Antibody Fv variants against a FeoA-like protein

The target is a bacterial ferrous iron transporter FeoA-like domain-containing protein.

Target sequence: MMPLTMAKAGETVTVRKISGKDDVRQHLAELGFVVDSAVTVVSEIGGNLIVQVKDSRIALDKTMANRIMI

Starting Fv, numbered sequentially along each chain: VH: QVQLVQSGAEVKKPGSSVKVSCKASGGKLLYHGVSWVRQAPGQGLEYLGWIYVFFETAKYNEKFKGRVTITADKSTSTAYMELSSLRSEDTAVYYCARQDVSEDGFDFKLYWGQGTMVTVSS VL: DVVMTQSPLSLPVTLGQPASISCRSSQSLVNSNGNTLLYWFQQRPGQSPRRLIYKVSNRDSGVPDRFSGSGSGTDFTLKISRVEAEDVGVYYCMQMVDEISTFGQGTKLEIK

Computed backbone of the complex, before any changes:
Amino acid sequence: MMPLTMAKAGETVTVRKISGKDDVRQHLAELGFVVDSAVTVVSEIGGNLIVQVKDSRIALDKTMANRIMI
Amino acid sequence: QVQLVQSGAEVKKPGSSVKVSCKASGGKLLYHGVSWVRQAPGQGLEYLGWIYVFFETAKYNEKFKGRVTITADKSTSTAYMELSSLRSEDTAVYYCARQDVSEDGFDFKLYWGQGTMVTVSS
Amino acid sequence: DVVMTQSPLSLPVTLGQPASISCRSSQSLVNSNGNTLLYWFQQRPGQSPRRLIYKVSNRDSGVPDRFSGSGSGTDFTLKISRVEAEDVGVYYCMQMVDEISTFGQGTKLEIK
Repeated sequence: MMPLTMAKAGETVTVRKISGKDDVRQHLAELGFVVDSAVTVVSEIGGNLIVQVKDSRIALDKTMANRIMI
Repeated sequence: QVQLVQSGAEVKKPGSSVKVSCKASGGKLLYHGVSWVRQAPGQGLEYLGWIYVFFETAKYNEKFKGRVTITADKSTSTAYMELSSLRSEDTAVYYCARQDVSEDGFDFKLYWGQGTMVTVSS
Repeated sequence: DVVMTQSPLSLPVTLGQPASISCRSSQSLVNSNGNTLLYWFQQRPGQSPRRLIYKVSNRDSGVPDRFSGSGSGTDFTLKISRVEAEDVGVYYCMQMVDEISTFGQGTKLEIK
């Protein structure tokens, strides 16, 4: 199990766990980052990971991306 | 097209604070980053920081040593930049810019507000 | 912080002649997936900045093909093949490799 920041560009991965029990976890879930969701890493810009989840392109800073275990 | 409308010009005394607003019209800020950049008269562009509105997480240029606070109101699609302990060197035009992830996901596009002149003088 | 250094800072050019602006970064602007995150902006007098070039060499929509960008690693160049009157303004390079972007000092292009 590793954080989303370790995934390679173009790679589609499955969410295994969201770490922490705070508001950040709930915010990530609202965007579609829940267990068994598919996430594709698109690129990295300005210290942010650009990812595709469902029909949305989302920019995640590395703090947020490190909470998503794949 | 999205328009970013900033609050009007301000004249401030040294030691006070200023809060500049940046409101999206015809669009939303919720799923976007908002950057803040300033430009002193006759000088270049300087990046202050940015906020990703949905997560309410802000990042700051260390040069300002905690004088800058960037916030957002999700419900009104408005971002704010507050600069405290103002000095005459803080006289500048302050710009907000919306960061849009490009369609292919490999770039950010910037959509700039009109700028807000902040003058710090005794 | 990534320091961006432009030269020259003032660039008087005869109308119709080429112009060249250099930008150097204090560290590599290549991100983890191989993109070089170097951008060029134009600011005409009294206006907000406008992006000209993204990722070193890609012209933004509506930017004339007389503008071109090149470079790699830490050394980058913006060229205008034939300067026109509408090109007067200040040109900035910018990096987006870090969470906090930084700009070069700017190059003021004037018609002499």

All structures and binding outcomes here are computed predictions, and none has been measured.

Candidate 1. VH Val101Ile alters a CDR-H3 residue that rests against target Ile50. With the swap in place, predicted binding is stronger than for the starting design. Isoleucine keeps that contact and reaches target Arg57, Ile58 and Ala59, so its extra methyl group probably fills space over these strands. This candidate becomes the template, the best design so far and the base for further swaps.

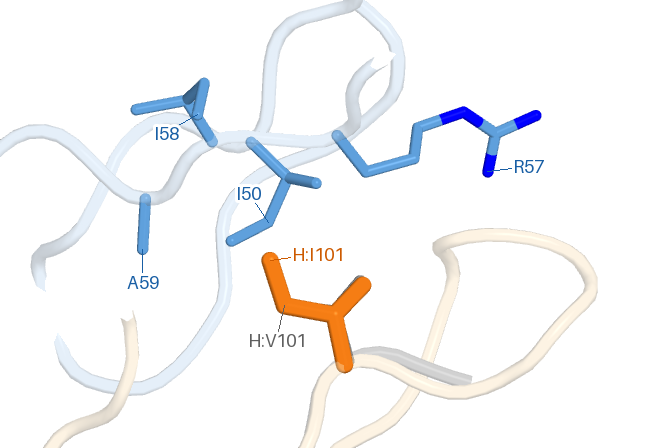
VH Val101Ile, with the old side chain gray, the new one orange, and target Ile50, Arg57, Ile58 and Ala59 blue. These views use one predicted model apiece and draw its polar contacts as dashes; the text counts only contacts that most of the models share.

Candidate 2. VH Phe108His replaces a CDR-H3 ring lying against target Ile45 and Ile50. Modelled binding after the swap is far worse than that of the template. No reliable bound arrangement emerges, perhaps because histidine's polar ring is costly to bury against hydrocarbon side chains.

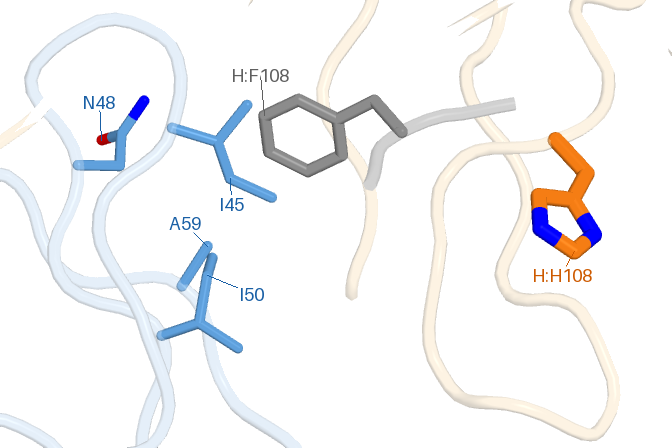
VH Phe108His laid onto the template's pose, with target Ile45, Asn48, Ile50 and Ala59.

Candidate 3. VH Phe108Ile replaces the same ring beside target Ile45 and Ile50. The predicted outcome, relative to the template, is a gain. Isoleucine packs against target Ile45. No added contact explains the gain, but the site appears to need nonpolar character more than a ring. The swap joins the template.

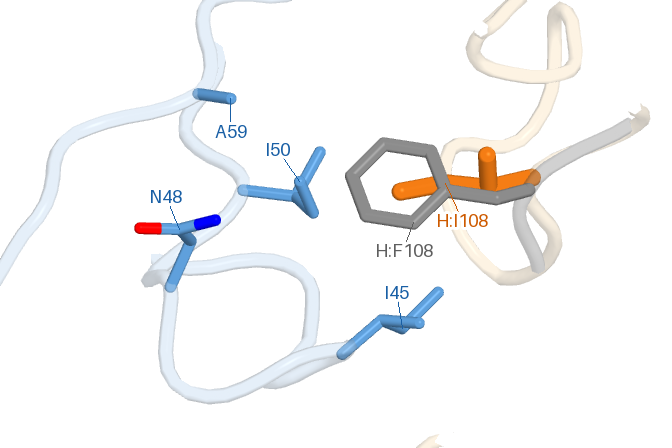
VH Phe108Ile, with target Ile45, Asn48, Ile50 and Ala59.

Candidate 4. VH Thr57Arg changes a CDR-H2 residue that only grazes target Asp61 and Met64. The swap is predicted to leave binding essentially unchanged. Arginine forms a salt bridge with target Asp61 and lies against Thr63 and Met64, but the cost of ordering and desolvating its long side chain may cancel the benefit. The template keeps threonine.

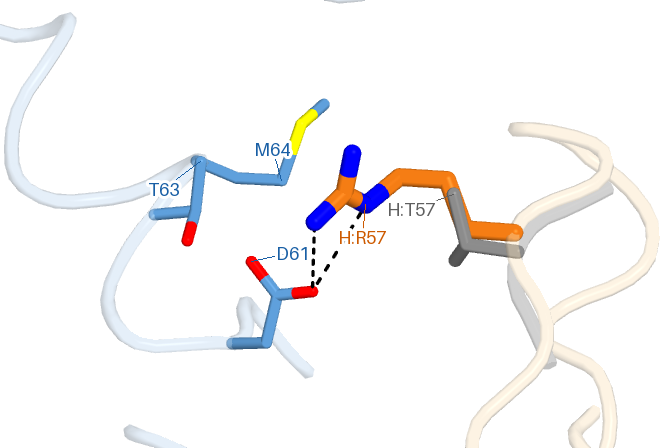
VH Thr57Arg, with target Asp61, Thr63 and Met64.

Candidate 5. VH Asp107Met replaces a CDR-H3 residue in marginal contact with target Ile45. With methionine in place, computed binding is far weaker than for the template. The Fv cannot be placed on the target with confidence. So faint a contact does not explain the loss; aspartate may instead support the loop's shape.

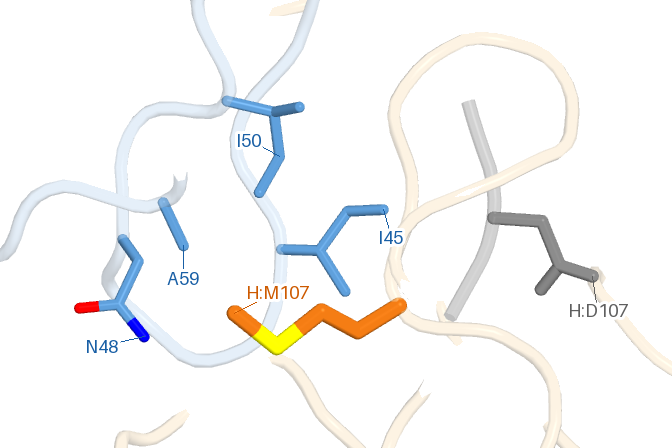
VH Asp107Met laid onto the template's pose, with target Ile45, Asn48, Ile50 and Ala59.

Candidate 6. VL Met96Tyr alters a CDR-L3 residue that presses against target Ile45 and shares a backbone-to-backbone hydrogen bond with target Gly46. Predicted binding after the swap is far worse than the template's. The complex has no dependable geometry. A broad, rigid ring may not fit where flexible methionine lets the backbones approach.

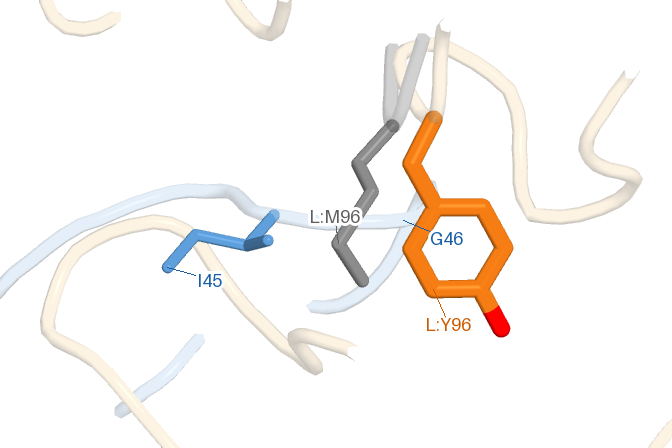
VL Met96Tyr laid onto the template's pose, with target Ile45 and Gly46.

Candidate 7. VH Glu103Ala shortens a CDR-H3 residue whose backbone hydrogen-bonds to target Arg57. Against the template, the computed outcome is a large loss. No convincing binding mode appears. Alanine has the same backbone groups, so that bond alone does not explain the result. Glutamate may help through attraction to the positive arginine or through loop conformation.

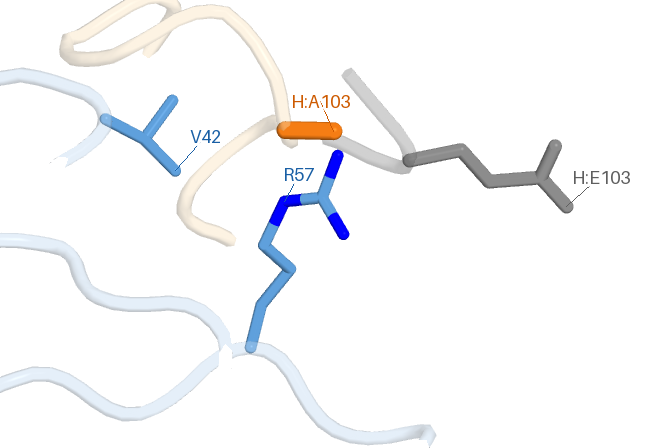
VH Glu103Ala laid onto the template's pose, with target Val42 and Arg57.

Candidate 8. VL Leu37Phe enlarges a CDR-L1 side chain that sits against target Ile45. The swap is predicted to weaken binding relative to the template. Phenylalanine keeps that contact, but VL Met96 loses its own packing there, and VL Asn33 loses both its hydrogen bond to the target Val42 backbone and its contact with Ser43. The ring probably crowds its neighbours.

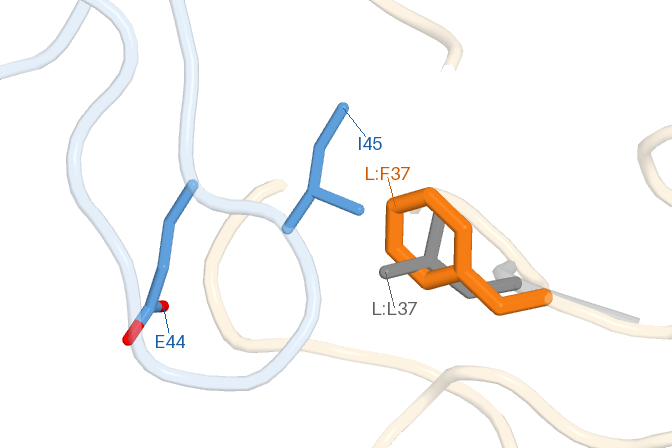
VL Leu37Phe, with target Glu44 and Ile45.

Candidate 9. VH Tyr52Gln replaces a CDR-H2 ring resting on target Ala59. With glutamine in place, predicted binding is far stronger than for the template. The new amide hydrogen-bonds to target Asn48. VH Trp50 gains packing against target Gly47 and Asp61, and VH Thr57 hydrogen-bonds to that aspartate, although VL Ser32 loses its bond to target Glu44. The slimmer, polar side chain seems to let CDR-H2 settle closer. This becomes the template.

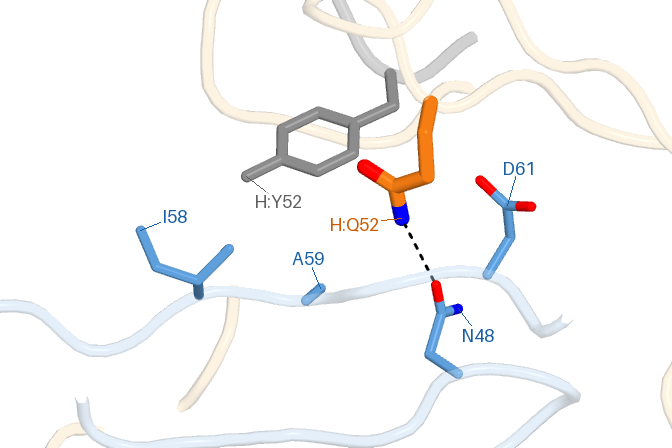
VH Tyr52Gln, with target Asn48, Ile58, Ala59 and Asp61.

Candidate 10. VH Thr57Ser trims the CDR-H2 residue that now hydrogen-bonds to target Asp61 and leans on Met64. Modelled binding after the swap is on par with the template's. Serine keeps the hydrogen bond and gives up the packing, suggesting that the methyl group contributes little. Threonine stays.

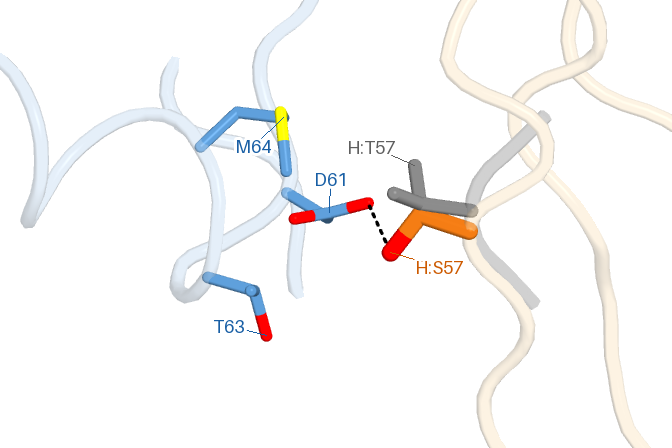
VH Thr57Ser, with target Asp61, Thr63 and Met64.

Candidate 11. VH Phe106Leu changes a CDR-H3 residue covering target Val42 and Ser43. Compared with the template, the predicted outcome is a wash. Leucine merely brushes target Val42, Ser43 and Ile45, so close aromatic packing here seems dispensable. The swap is not carried forward.

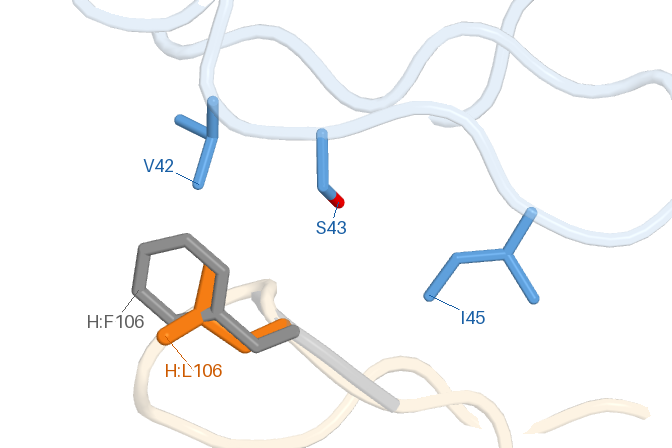
VH Phe106Leu, with target Val42, Ser43 and Ile45.

Candidate 12. VH Asp107Ile puts a branched side chain where the CDR-H3 aspartate skims target Ile45. The swap is predicted to weaken binding greatly relative to the template. As with methionine, no trustworthy complex results. The shared outcome suggests that aspartate's charge or influence on the loop matters more than the replacement's shape.

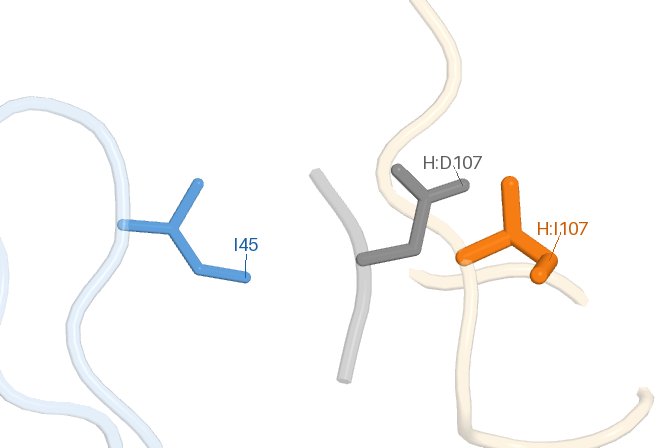
VH Asp107Ile laid onto the template's pose, with target Ile45.

Candidate 13. VL Tyr39Ile replaces a CDR-L1 residue that scarcely reaches target Ile45. With isoleucine in place, expected binding is about the same as for the template. The new residue makes no consistent target contact, and VH Ile101 loses its packing against target Ile58. Both contacts appear minor, and the template retains tyrosine.

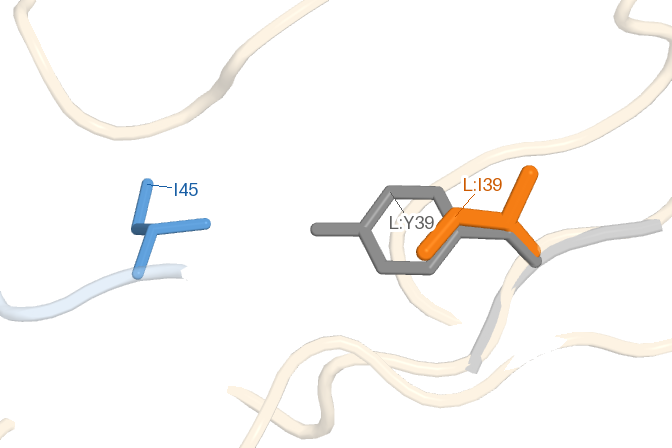
VL Tyr39Ile, with target Ile45.

Candidate 14. VL Leu37Asn substitutes an amide for the CDR-L1 leucine packed against target Ile45. Computed binding after the swap is far worse than the template's. Asparagine trades that packing for a hydrogen bond to the target Glu44 backbone. VH Lys59 gains a salt bridge to target Asp61, VL Ser32 a hydrogen bond to target Glu44, and VL Val97 a backbone bond to target Gly47. However, VH Trp50 leaves target Gly47 and Asp61, and VH Gln52 loses its bond to target Asn48. The new polar contacts apparently cannot repay the lost nonpolar packing and the disturbance of CDR-H2.

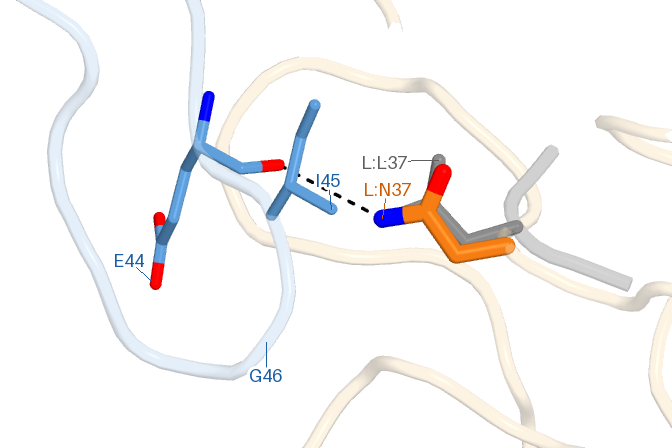
VL Leu37Asn, with target Glu44, Ile45 and Gly46.

Candidate 15. VH Ser102Asp adds a negative charge at a CDR-H3 position lightly touching target Arg57. Relative to the template, the predicted outcome is a large loss. Despite the complementary charges, no reliable placement is found, so contacts offer no explanation. Another carboxylate beside VH Glu103 and Asp104 may distort the loop.

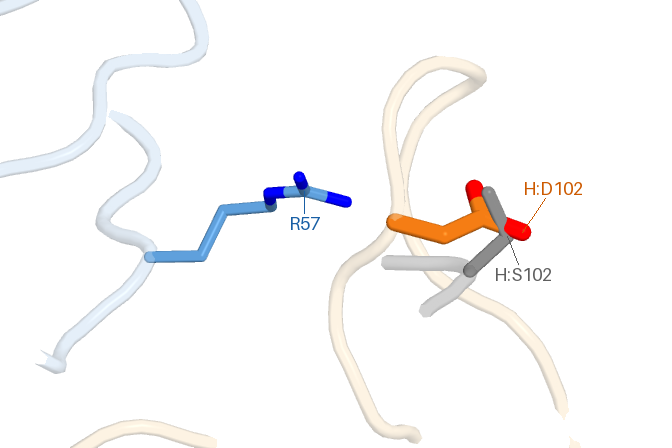
VH Ser102Asp, with target Arg57.

The best design overall is candidate 9, carrying VH Tyr52Gln + Val101Ile + Phe108Ile with VL unchanged. Its interface is modelled with confidence, and its predicted binding is far stronger than the starting design's.

Final sequence: VH: QVQLVQSGAEVKKPGSSVKVSCKASGGKLLYHGVSWVRQAPGQGLEYLGWIQVFFETAKYNEKFKGRVTITADKSTSTAYMELSSLRSEDTAVYYCARQDISEDGFDIKLYWGQGTMVTVSS VL: DVVMTQSPLSLPVTLGQPASISCRSSQSLVNSNGNTLLYWFQQRPGQSPRRLIYKVSNRDSGVPDRFSGSGSGTDFTLKISRVEAEDVGVYYCMQMVDEISTFGQGTKLEIK

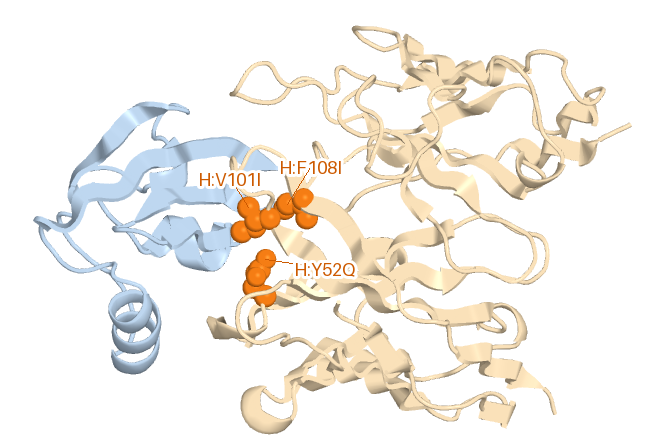
The final complex, with the target pale blue, the Fv pale orange, and the side chains of VH Tyr52Gln + Val101Ile + Phe108Ile as orange spheres.

The predictions favor aliphatic side chains over the target strands around Ile45 and Ile50: isoleucine at VH 101 and 108, leucine at VL 37 and methionine at VL 96. Beside this patch they favor glutamine at VH 52, hydrogen-bonded to target Asn48, with VH Trp50 packed alongside. VH Tyr31, Phe54 and Phe55 cover the target helix around Leu31, though no swap tests them. VH 57, VH 106 and VL 39 tolerate the replacements tried without predicted benefit.

The predictions disfavor polar residues at VH 108 or VL 37 and aromatic rings at VL 37 or 96. They also favor keeping VH Ser102, Glu103 and Asp107, whose side chains seem to matter despite little direct contact with the target, and avoiding extra polar contacts that come at the expense of packing against target Ile45.